Binder design against a treponemal 8-oxo-dGTP diphosphatase

An exposed strand edge flanked by leucines and aromatic rings poses a double chemical problem. Its backbone groups need hydrogen-bond partners to replace water, while its nonpolar side chains need a close-fitting cover. Such a site was addressed here on the 8-oxo-dGTP diphosphatase of Treponema sp. J25, using a 68-residue minibinder. All structures and binding effects described were inferred by computation, and none was observed in an experiment.

Target sequence: MRPGPLSFFVTSRTVVHSMNTIEVVAAIVYNDAAQILCTLRSHAMHNGGLWEFPGGKIEKGENPCEALQRELREELGIEVTLEKTPYGESQVPHGEAVIHLTAYKAYHRGGTFHLTEHAAYLWLDPAYLSSLRWSPADLPIVQKIYEGAPPFSS

Starting binder sequence: MKKKFKKFSPDDLSEAEEEVIDALYDIFKKHFKHFKKIFPGEENLDKKSFKKHFKKFGDYYDVGVPEE

Co-folded model of the target and the binder:
């Protein structure tokens, strides 16, 4: 008796299931000069000394807009209006989990900066974003912004 | 509270201020032709000189660190 070898394939894909996904939202905040808000993680934290777009985890019962407005107010003391459609997303490993970051464009409307967990903030021309050392989850978003920007003019 | 390096002292920088200065120096170095149009006469600063003149460049960038 001989089985049919073509009808039985061993796929190289391992079954990747039930990896925990950490849902994170981030805001690409523009000011009236079309600069983008970048925030520096505290050196004492995971990924300390790397830049990120401000944001955080979605809490139970929040939609992304509610989460971002809460995080920006709590972390930075600012008010924004948000675009409802995501700008982009990324997925990066984080220990045994995956960070799934969804980024939204936002527009600064007010507030006085008050940093509660970040070490610094910087308003930066989009043409210069790639000169910062970004957190891994934010890099694909930065790259998307850079690819959509006009060439750097002299 | 917003802190724009208004009491900048090269001898007493926090870790956050050092990281910001490093980031801004890297941007300046990589994009020098652009910045020489904005800051004429500043075109060949090394990092030590950049730090001493940082208030001039820091006023160009809207940047802040936490209050102590």
């Amino acid at each position: 008796m001989r089985p049919g070898p073509l009808s039985f394939f061993v796929t190289s894909r391992t079954v990747v299931h039930s990896m925990n996904t950490i849902e994170v939202v981030a805001a690409i905040v523009y000011n009236d000069a079309a600069q983008i808000l970048c925030t520096l993680r505290s050196h004492a934290m995971h990924n300390g000394g790397l830049w990120e777009f401000p944001g955080g985890k979605i809490e139970k019962g929040e939609n992304p807009c509610e989460a971002l407005q809460r995080e920006l107010r709590e972390e930075l003391g600012i008010e924004v209006t948000l675009e409802k459609t995501p700008y982009g997303e990324s997925q990066v490993p984080h220990g045994e989990a995956v960070i799934h970051l969804t980024a939204y464009k936002a527009y600064h409307r007010g507030g006085t900066f008050h940093l509660t967990e970040h070490a610094a903030y910087l308003w930066l021309d989009p043409a210069y974003l790639s000169s910062l050392r970004w957190s891994p989850a934010d890099l694909p978003i930065v790259q998307k912004i850079y690819e959509g920007a006009p060439p750097f003019s002299s | 509270m917003k802190k724009k390096f208004k009491k900048f002292s090269p001898d007493d920088l926090s870790e956050a201020e050092e990281e910001v200065i490093d980031a801004l120096y890297d941007i300046f170095k990589k994009h020098f032709k652009h910045f020489k149009k904005i800051f004429p006469g500043e075109e060949n600063l090394d990092k030590k000189s950049f730090k001493k003149h940082f208030k001039k460049f820091g006023d160009y960038y809207d940047v802040g660190v936490p209050e102590e």

Below, the target's residues are identified as such, and all others belong to the binder. In the starting model, the binder's first helix lay across target Leu40, Trp51, Leu122, Leu124 and Tyr128, while a short binder strand paired with the backbone of target Tyr121 and Trp123. A script chose the substitutions. Each mutant was made from, and compared with, the best design so far, called the reference.

1. Aspartate was put in place of His34, and phenylalanine in place of Tyr61. The helical histidine had hydrogen-bonded to target Tyr128 and rested against it and target Phe152; the loop tyrosine had covered target Leu122 and Leu124. Predicted affinity was much higher, and this mutant became the reference. Asp34 kept the hydrogen bond and packing with target Tyr128, Phe61 only grazed target Leu122, and Glu19 reached target His43. A carboxylate is a good acceptor for a phenolic hydroxyl, which may have helped, but the contacts did not explain so large a gain or assign it to either substitution.

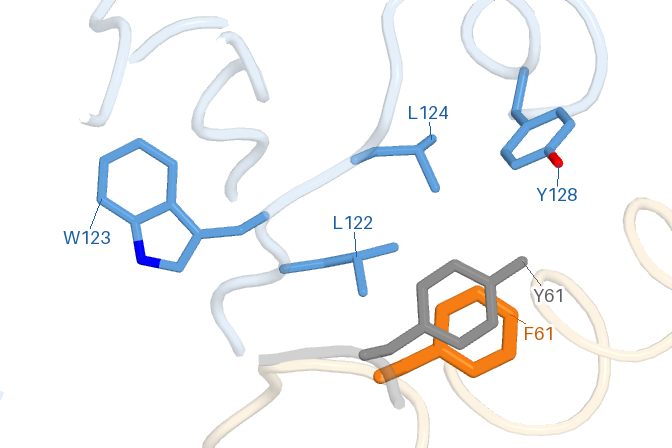
Phenylalanine (new side chain, orange) in place of Tyr61 (old, gray), with target Leu122, Trp123, Leu124 and Tyr128 in blue. Each close-up shows one of several predicted models, with close polar atoms joined by dashes; the text goes by what most predictions agree on, which may be fewer bonds.

2. Phenylalanine replaced Met1, which had brushed target Thr112, Phe113 and Tyr121 from the amino-terminal loop. Predicted binding was essentially unchanged, so the reference stayed. The ring made only glancing contact with target Tyr121, suggesting that this terminal position was too loosely held to exploit an aromatic group.

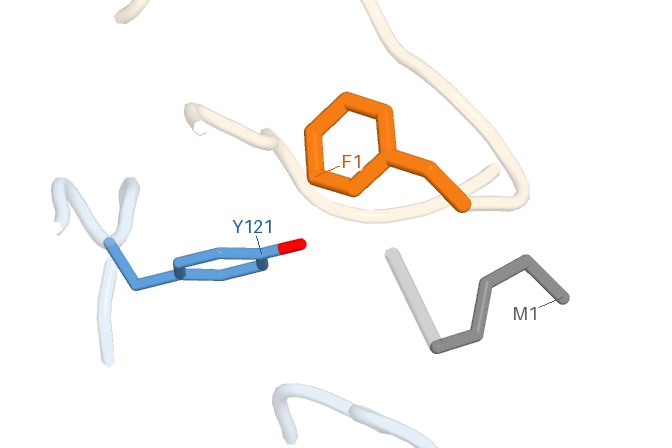
Phenylalanine in place of Met1 near target Tyr121, with the old binder laid onto the new pose.

3. This mutant had arginine in place of Met1 and methionine in place of Asp62. Met1 had touched the target lightly, whereas Asp62, in the strand, had packed against target Trp123 and hydrogen-bonded to it backbone to backbone. Predicted affinity was lower. Arg1 found no lasting partner, and Met62 preserved both interactions with the tryptophan. Lost charge at 62 or added charge at 1 could have been responsible.

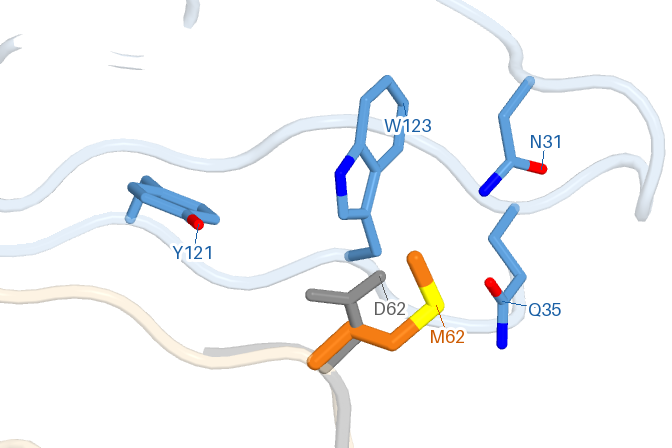
Methionine in place of Asp62, with target Asn31, Gln35, Tyr121 and Trp123.

4. Leucine was substituted for Glu15, a helix residue lying against target His43, and valine for Pro66, a loop residue against target Leu115 and Ala119. The pair left predicted binding about the same and was not kept. Both new residues retained the old packing, and Val66, which unlike proline has an amide hydrogen, added a backbone hydrogen bond with target Ala119. That bond may have merely offset the loss of proline's rigidity.

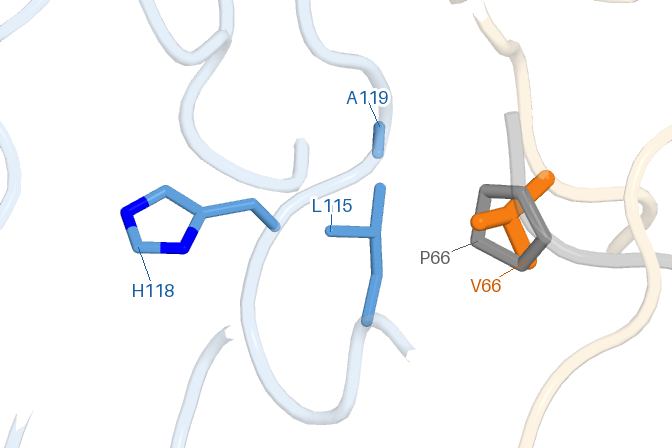
Valine in place of Pro66, with target Leu115, His118 and Ala119.

5. Alanine took the place of Val20, which had packed from the first helix onto target Trp51. Predicted affinity was far lower. Ala20 made no persistent contact with the target. Since this was the only substitution, the branched side chain evidently mattered, probably by filling nonpolar space beside the indole ring that a lone methyl group could not.

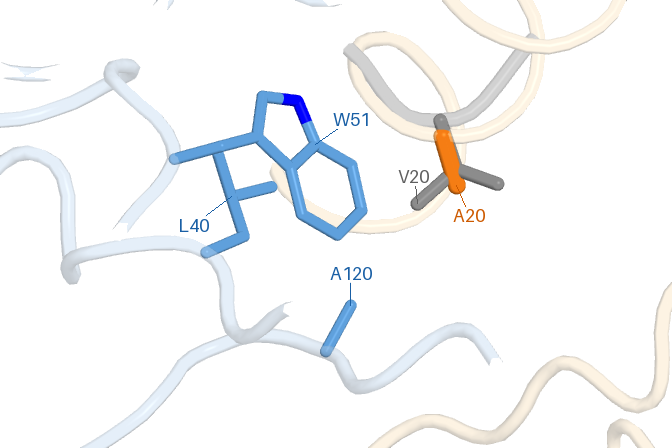
Alanine in place of Val20, with target Leu40, Trp51 and Ala120.

6. Tyrosine was placed at His31 and asparagine at Asp34. Both original residues had leaned on target Tyr128, with His31 hydrogen-bonding to target Ser131 and Asp34 to the tyrosine itself. Predicted binding was reduced. Tyr31 still met the target ring but lost the serine bond, while Asn34 and the neighboring Phe35 lost their hold. The larger ring or the missing charge may have loosened this end of the helix.

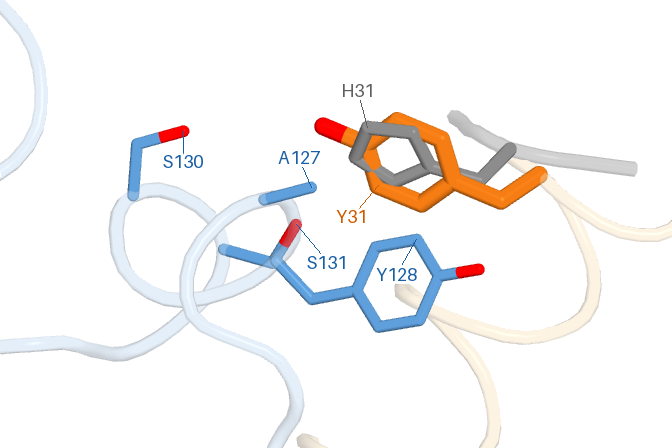
Tyrosine in place of His31, with target Ala127, Tyr128, Ser130 and Ser131.

7. The strand received glutamate in place of Asp62 and leucine in place of Gly64, residues whose backbones had paired with target Trp123 and Tyr121, respectively. The mutant's predicted affinity was lower. Both pairings survived and Leu64 reached target Phe113 and Tyr121, but Val63 came off target Leu122 and Val65 off target Ala120. The added bulk plausibly kept the strand from lying flat, although the two effects could not be separated.

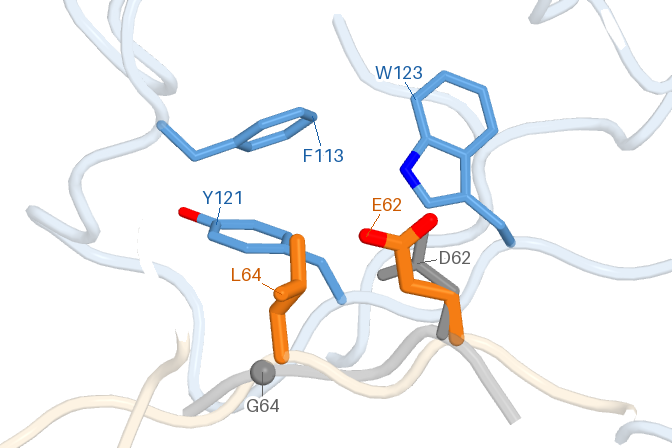
Leucine in place of Gly64 and glutamate in place of Asp62, with target Phe113, Tyr121 and Trp123.

8. Glutamine replaced Leu24, which had rested on target Leu122, and phenylalanine replaced His31, the partner of target Tyr128 and Ser131. Predicted binding was greatly reduced. The complex could not be modelled reliably, so no new contacts could be assigned. A polar amide on the helix's nonpolar face and a ring unable to hydrogen-bond were both possible causes.

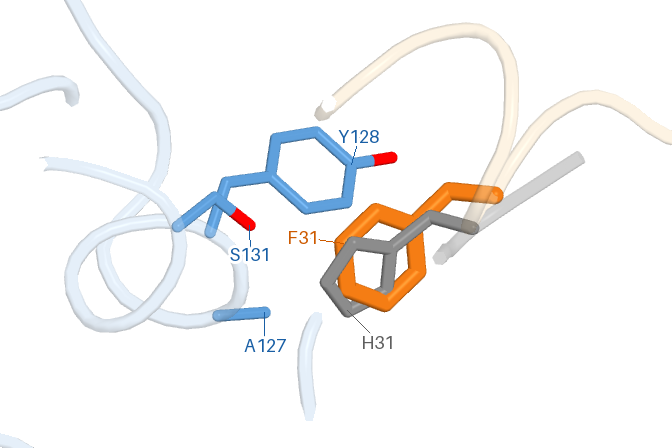
Phenylalanine in place of His31, with target Ala127, Tyr128 and Ser131.

9. Leucine was tried in place of Phe35, a helix residue whose ring had met target Tyr128. Predicted affinity was lower than that of the reference. Leu35 scarcely reached the tyrosine, and Asp34 also ceased to pack against it. Hydrophobicity alone therefore seemed insufficient where the reach and flat face of a ring had served.

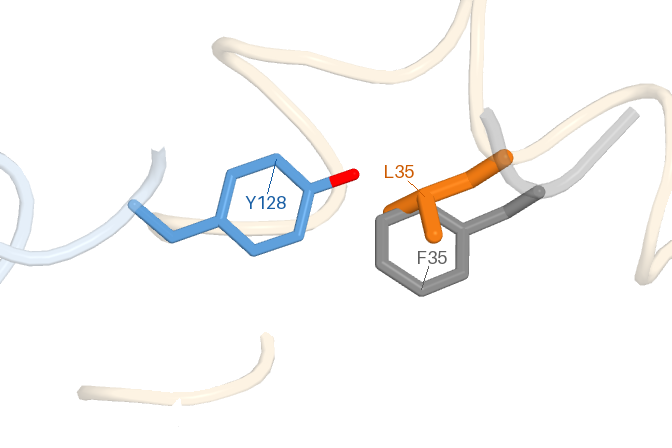
Leucine in place of Phe35, beside target Tyr128.

10. Proline was introduced in place of Lys2, which had lain against target Tyr121 in the amino-terminal loop. Predicted binding was improved, and the mutant became the reference. Pro2 packed against both target Phe113 and Tyr121, and Lys4 gained a hydrogen bond to that tyrosine, although Val20 slipped from target Trp51. Proline stacks well on aromatic rings and restricts the backbone, so it probably settled the loop onto this patch.

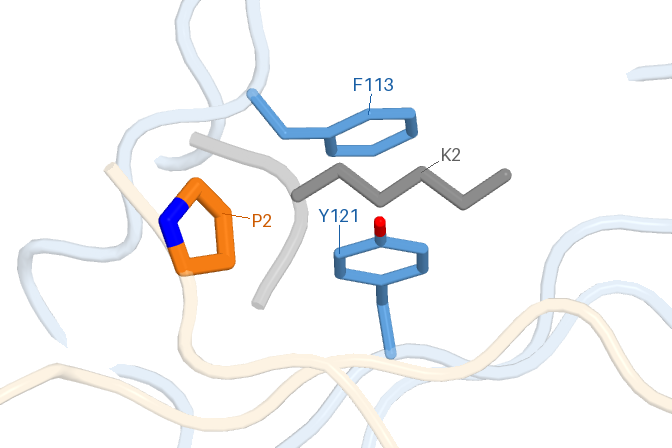
Proline in place of Lys2, with target Phe113 and Tyr121.

11. Phenylalanine stood in place of Glu15, next to target His43, and asparagine in place of Asp34, which had bonded to and packed on target Tyr128. This combination gave a lower predicted affinity. Both residues kept their predecessors' contacts, but Glu19 lost its packing and hydrogen bond with target His43. Asn34 had also appeared in mutant 6, hinting that the carboxylate was preferable, though it was never changed alone.

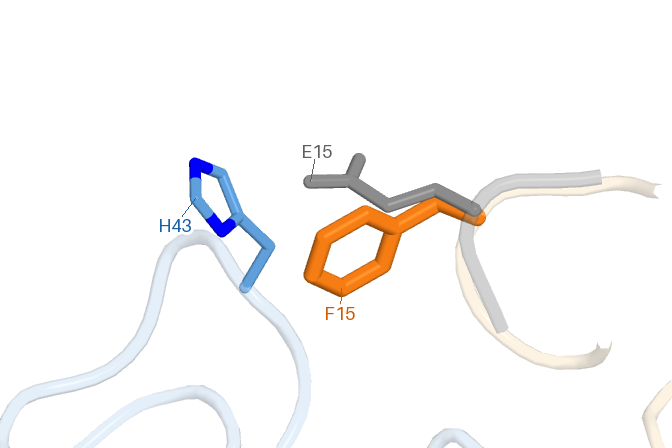
Phenylalanine in place of Glu15, beside target His43.

12. Histidine was substituted for Asp26, which had formed a salt bridge from the helix to target Arg133, and aspartate for Phe35, which had packed on target Tyr128. Binding was predicted to be reduced. His26 lay against target Ser131 without the salt bridge, Asp35 had no steady partner, and Asp34 let go of target Tyr128. Losing either the ion pair or the ring could account for this; the latter would agree with mutant 9.

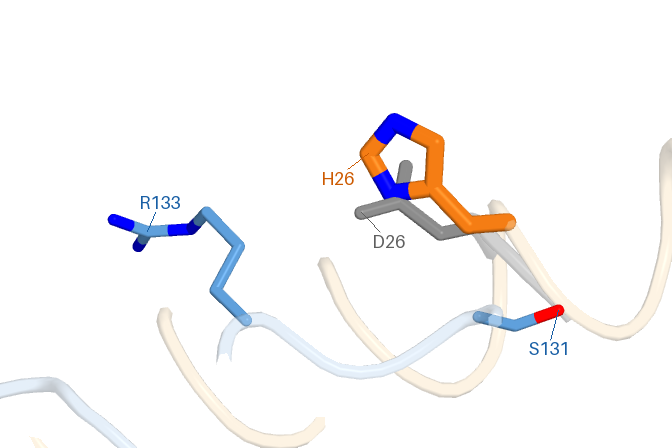
Histidine in place of Asp26, with target Ser131 and Arg133.

13. Within the first helix, glycine replaced Ala23, which had touched target Trp51, and proline replaced Asp26, the ionic partner of target Arg133. Predicted affinity was much lower. Gly23 made a backbone hydrogen bond to the tryptophan, while Pro26 merely skimmed target Ser131, and Lys4 lost its bond to target Tyr121. Glycine and proline both destabilize the middle of a helix, which probably compounded the loss of the salt bridge.

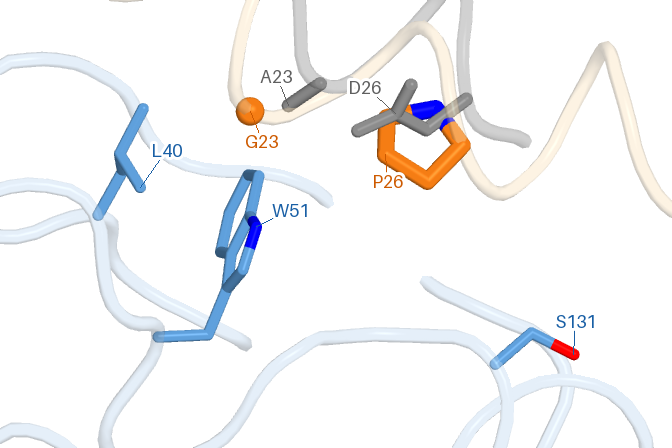
Glycine and proline in place of Ala23 and Asp26, with target Leu40, Trp51 and Ser131 and the old binder laid onto the new pose.

14. Methionine alone was put in place of Gly64, whose backbone had paired with target Tyr121. Predicted binding was sharply reduced. Met64 kept the pairing and packed on the tyrosine, but hydrogen bonds from Lys4 to that residue and from His31 to target Ser131 disappeared. As with leucine in mutant 7, a large side chain here seemed to disturb more than it contributed.

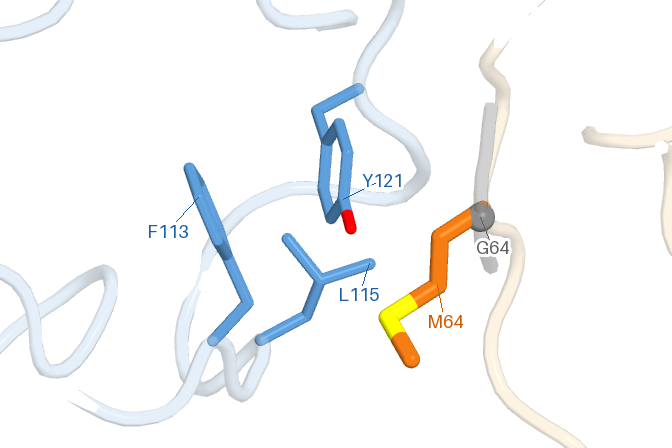
Methionine in place of Gly64, with target Phe113, Leu115 and Tyr121.

15. Isoleucine took the place of Glu19, and glutamate that of Ser49. Glu19 had packed against target Leu40 and His43 and hydrogen-bonded to the histidine; Ser49, in the second helix, had no steady target contact. Predicted affinity was higher, making this the new reference. Ile19 retained only target Leu40, Val20 returned to target Trp51, and Leu24 left target Leu122. A nonpolar residue may have suited the leucine better than a carboxylate, which is costly to desolvate. Glu49 made no lasting contact, but an indirect contribution could not be excluded.

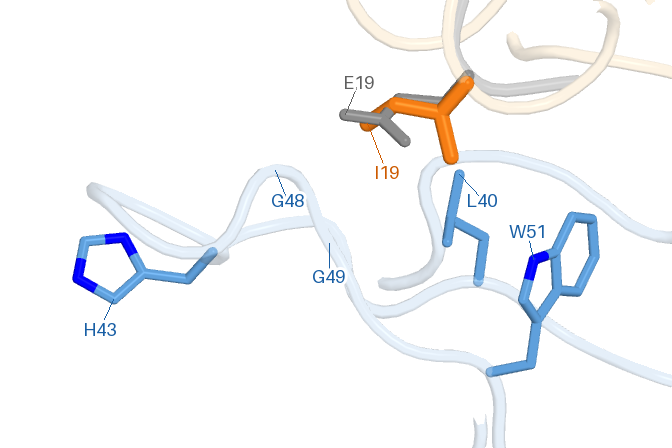
Isoleucine in place of Glu19, with target Leu40, His43, Gly48, Gly49 and Trp51.

16. Valine replaced Phe5, a loop residue with no stable target contact, and methionine replaced Gly64, opposite target Tyr121. The predicted affinity was far lower. Val5 remained unengaged, and as Met64 packed on the tyrosine, Pro2 lost both target Phe113 and Tyr121, and Met1 lost target Thr112. The methionine, already harmful alone, may have competed with the amino-terminal loop for the same surface.

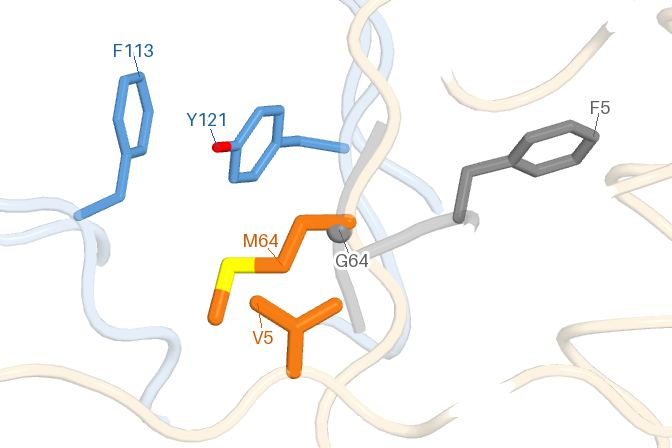
Methionine in place of Gly64 and valine in place of Phe5, with target Phe113 and Tyr121.

17. Valine in place of Ile27, which had spanned target Leu124 and Tyr128 from the helix, was combined with methionine in place of Gly64, the backbone partner of target Tyr121. Predicted binding was greatly reduced. The shorter Val27 reached only target Tyr128, and Met1 and Pro2 again lost their contacts. Because Met64 had produced a large drop by itself, the valine's cost remained unknown.

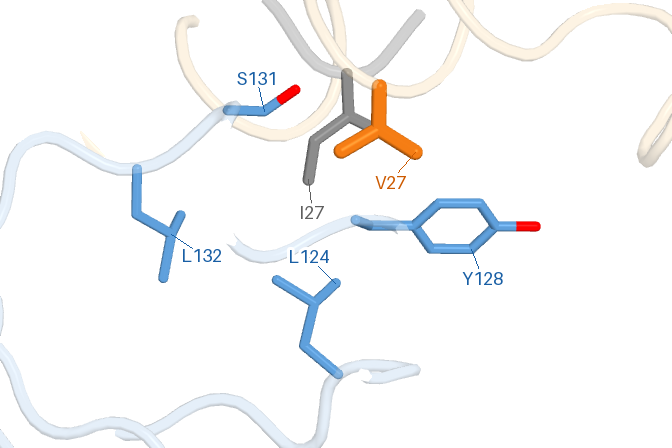
Valine in place of Ile27, with target Leu124, Tyr128, Ser131 and Leu132.

18. Valine was substituted for Phe5, which had stayed clear of the target, and glycine for Asp62, which had paired with and packed on target Trp123. Predicted affinity was much lower. Gly62 barely met the target strand, and the backbone bond to target Trp123 passed to Phe61. Val5 settled on target Phe113, His114, Leu115 and Tyr121, while Met1 and Pro2 lost their contacts. A more flexible strand and a rearranged loop were both plausible causes.

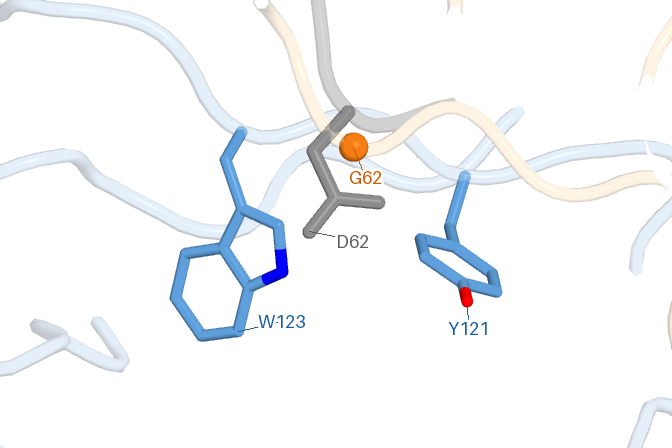
Glycine in place of Asp62, with target Tyr121 and Trp123.

19. Valine replaced Ile21, a helix residue without a regular target partner, and methionine replaced Gly64, across from target Tyr121. Predicted binding was severely reduced. Val21 stayed out of the interface, Met64 packed on the tyrosine, and Met1 and Pro2 came away from the target. The resemblance to mutants 16 and 17 pointed to the methionine as the likelier cause.

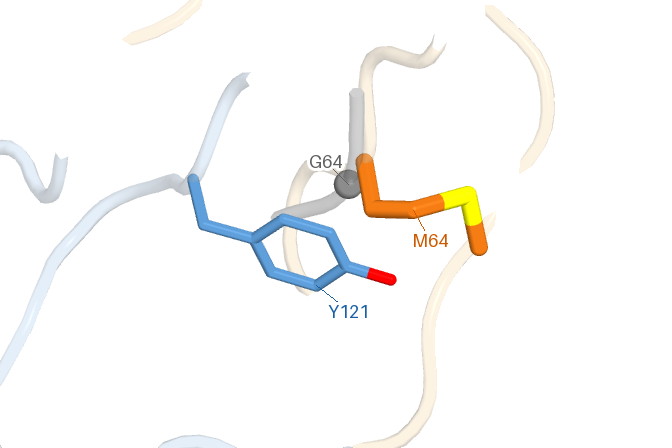
Methionine in place of Gly64, beside target Tyr121.

The best design overall was mutant 15, which carried Pro2, Ile19, Asp34, Glu49 and Phe61. Its predicted affinity was much higher than that of the starting binder, and its interface was modelled with confidence.

Final binder sequence: MPKKFKKFSPDDLSEAEEIVIDALYDIFKKHFKDFKKIFPGEENLDKKEFKKHFKKFGDYFDVGVPEE

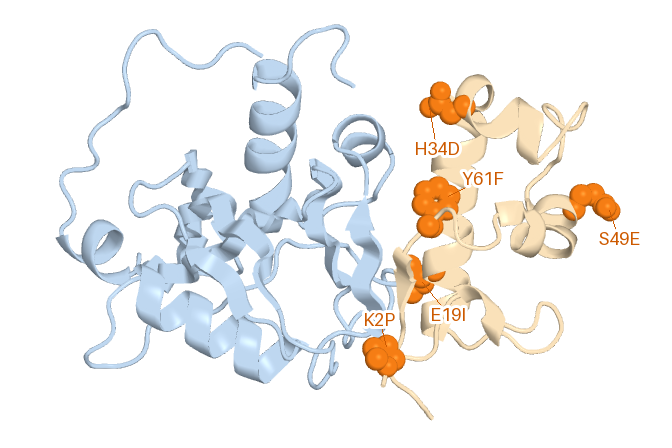
The whole final complex, with the target pale blue, the binder pale orange and side chains that differ from the start as orange spheres.

For this target, the predictions favored an intact helix with nonpolar residues facing target Leu40, Trp51 and Leu124: isoleucine at 19 and 27, valine at 20 and alanine at 23. Around target Tyr128, they favored an aromatic ring at 35, an acidic hydrogen-bond acceptor at 34 and histidine at 31. Along the target's strand edge, they favored backbone pairing through Asp62 and Gly64, with Phe61 and Val63 covering target Leu122, and a rigid proline at 2 against target Phe113 and Tyr121. The preferences at 2, 20, 35 and 64 were the firmest, because each position was also changed alone; the others rested on paired substitutions.

The predictions argued against bulk at 64 and against smaller side chains at 20 or 35. Less conclusively, they disfavored glycine or proline in mid-helix, a polar residue at 24, and the loss of Asp26 or Asp62. An added contact was not enough to improve predicted binding when it came at the expense of its neighbors.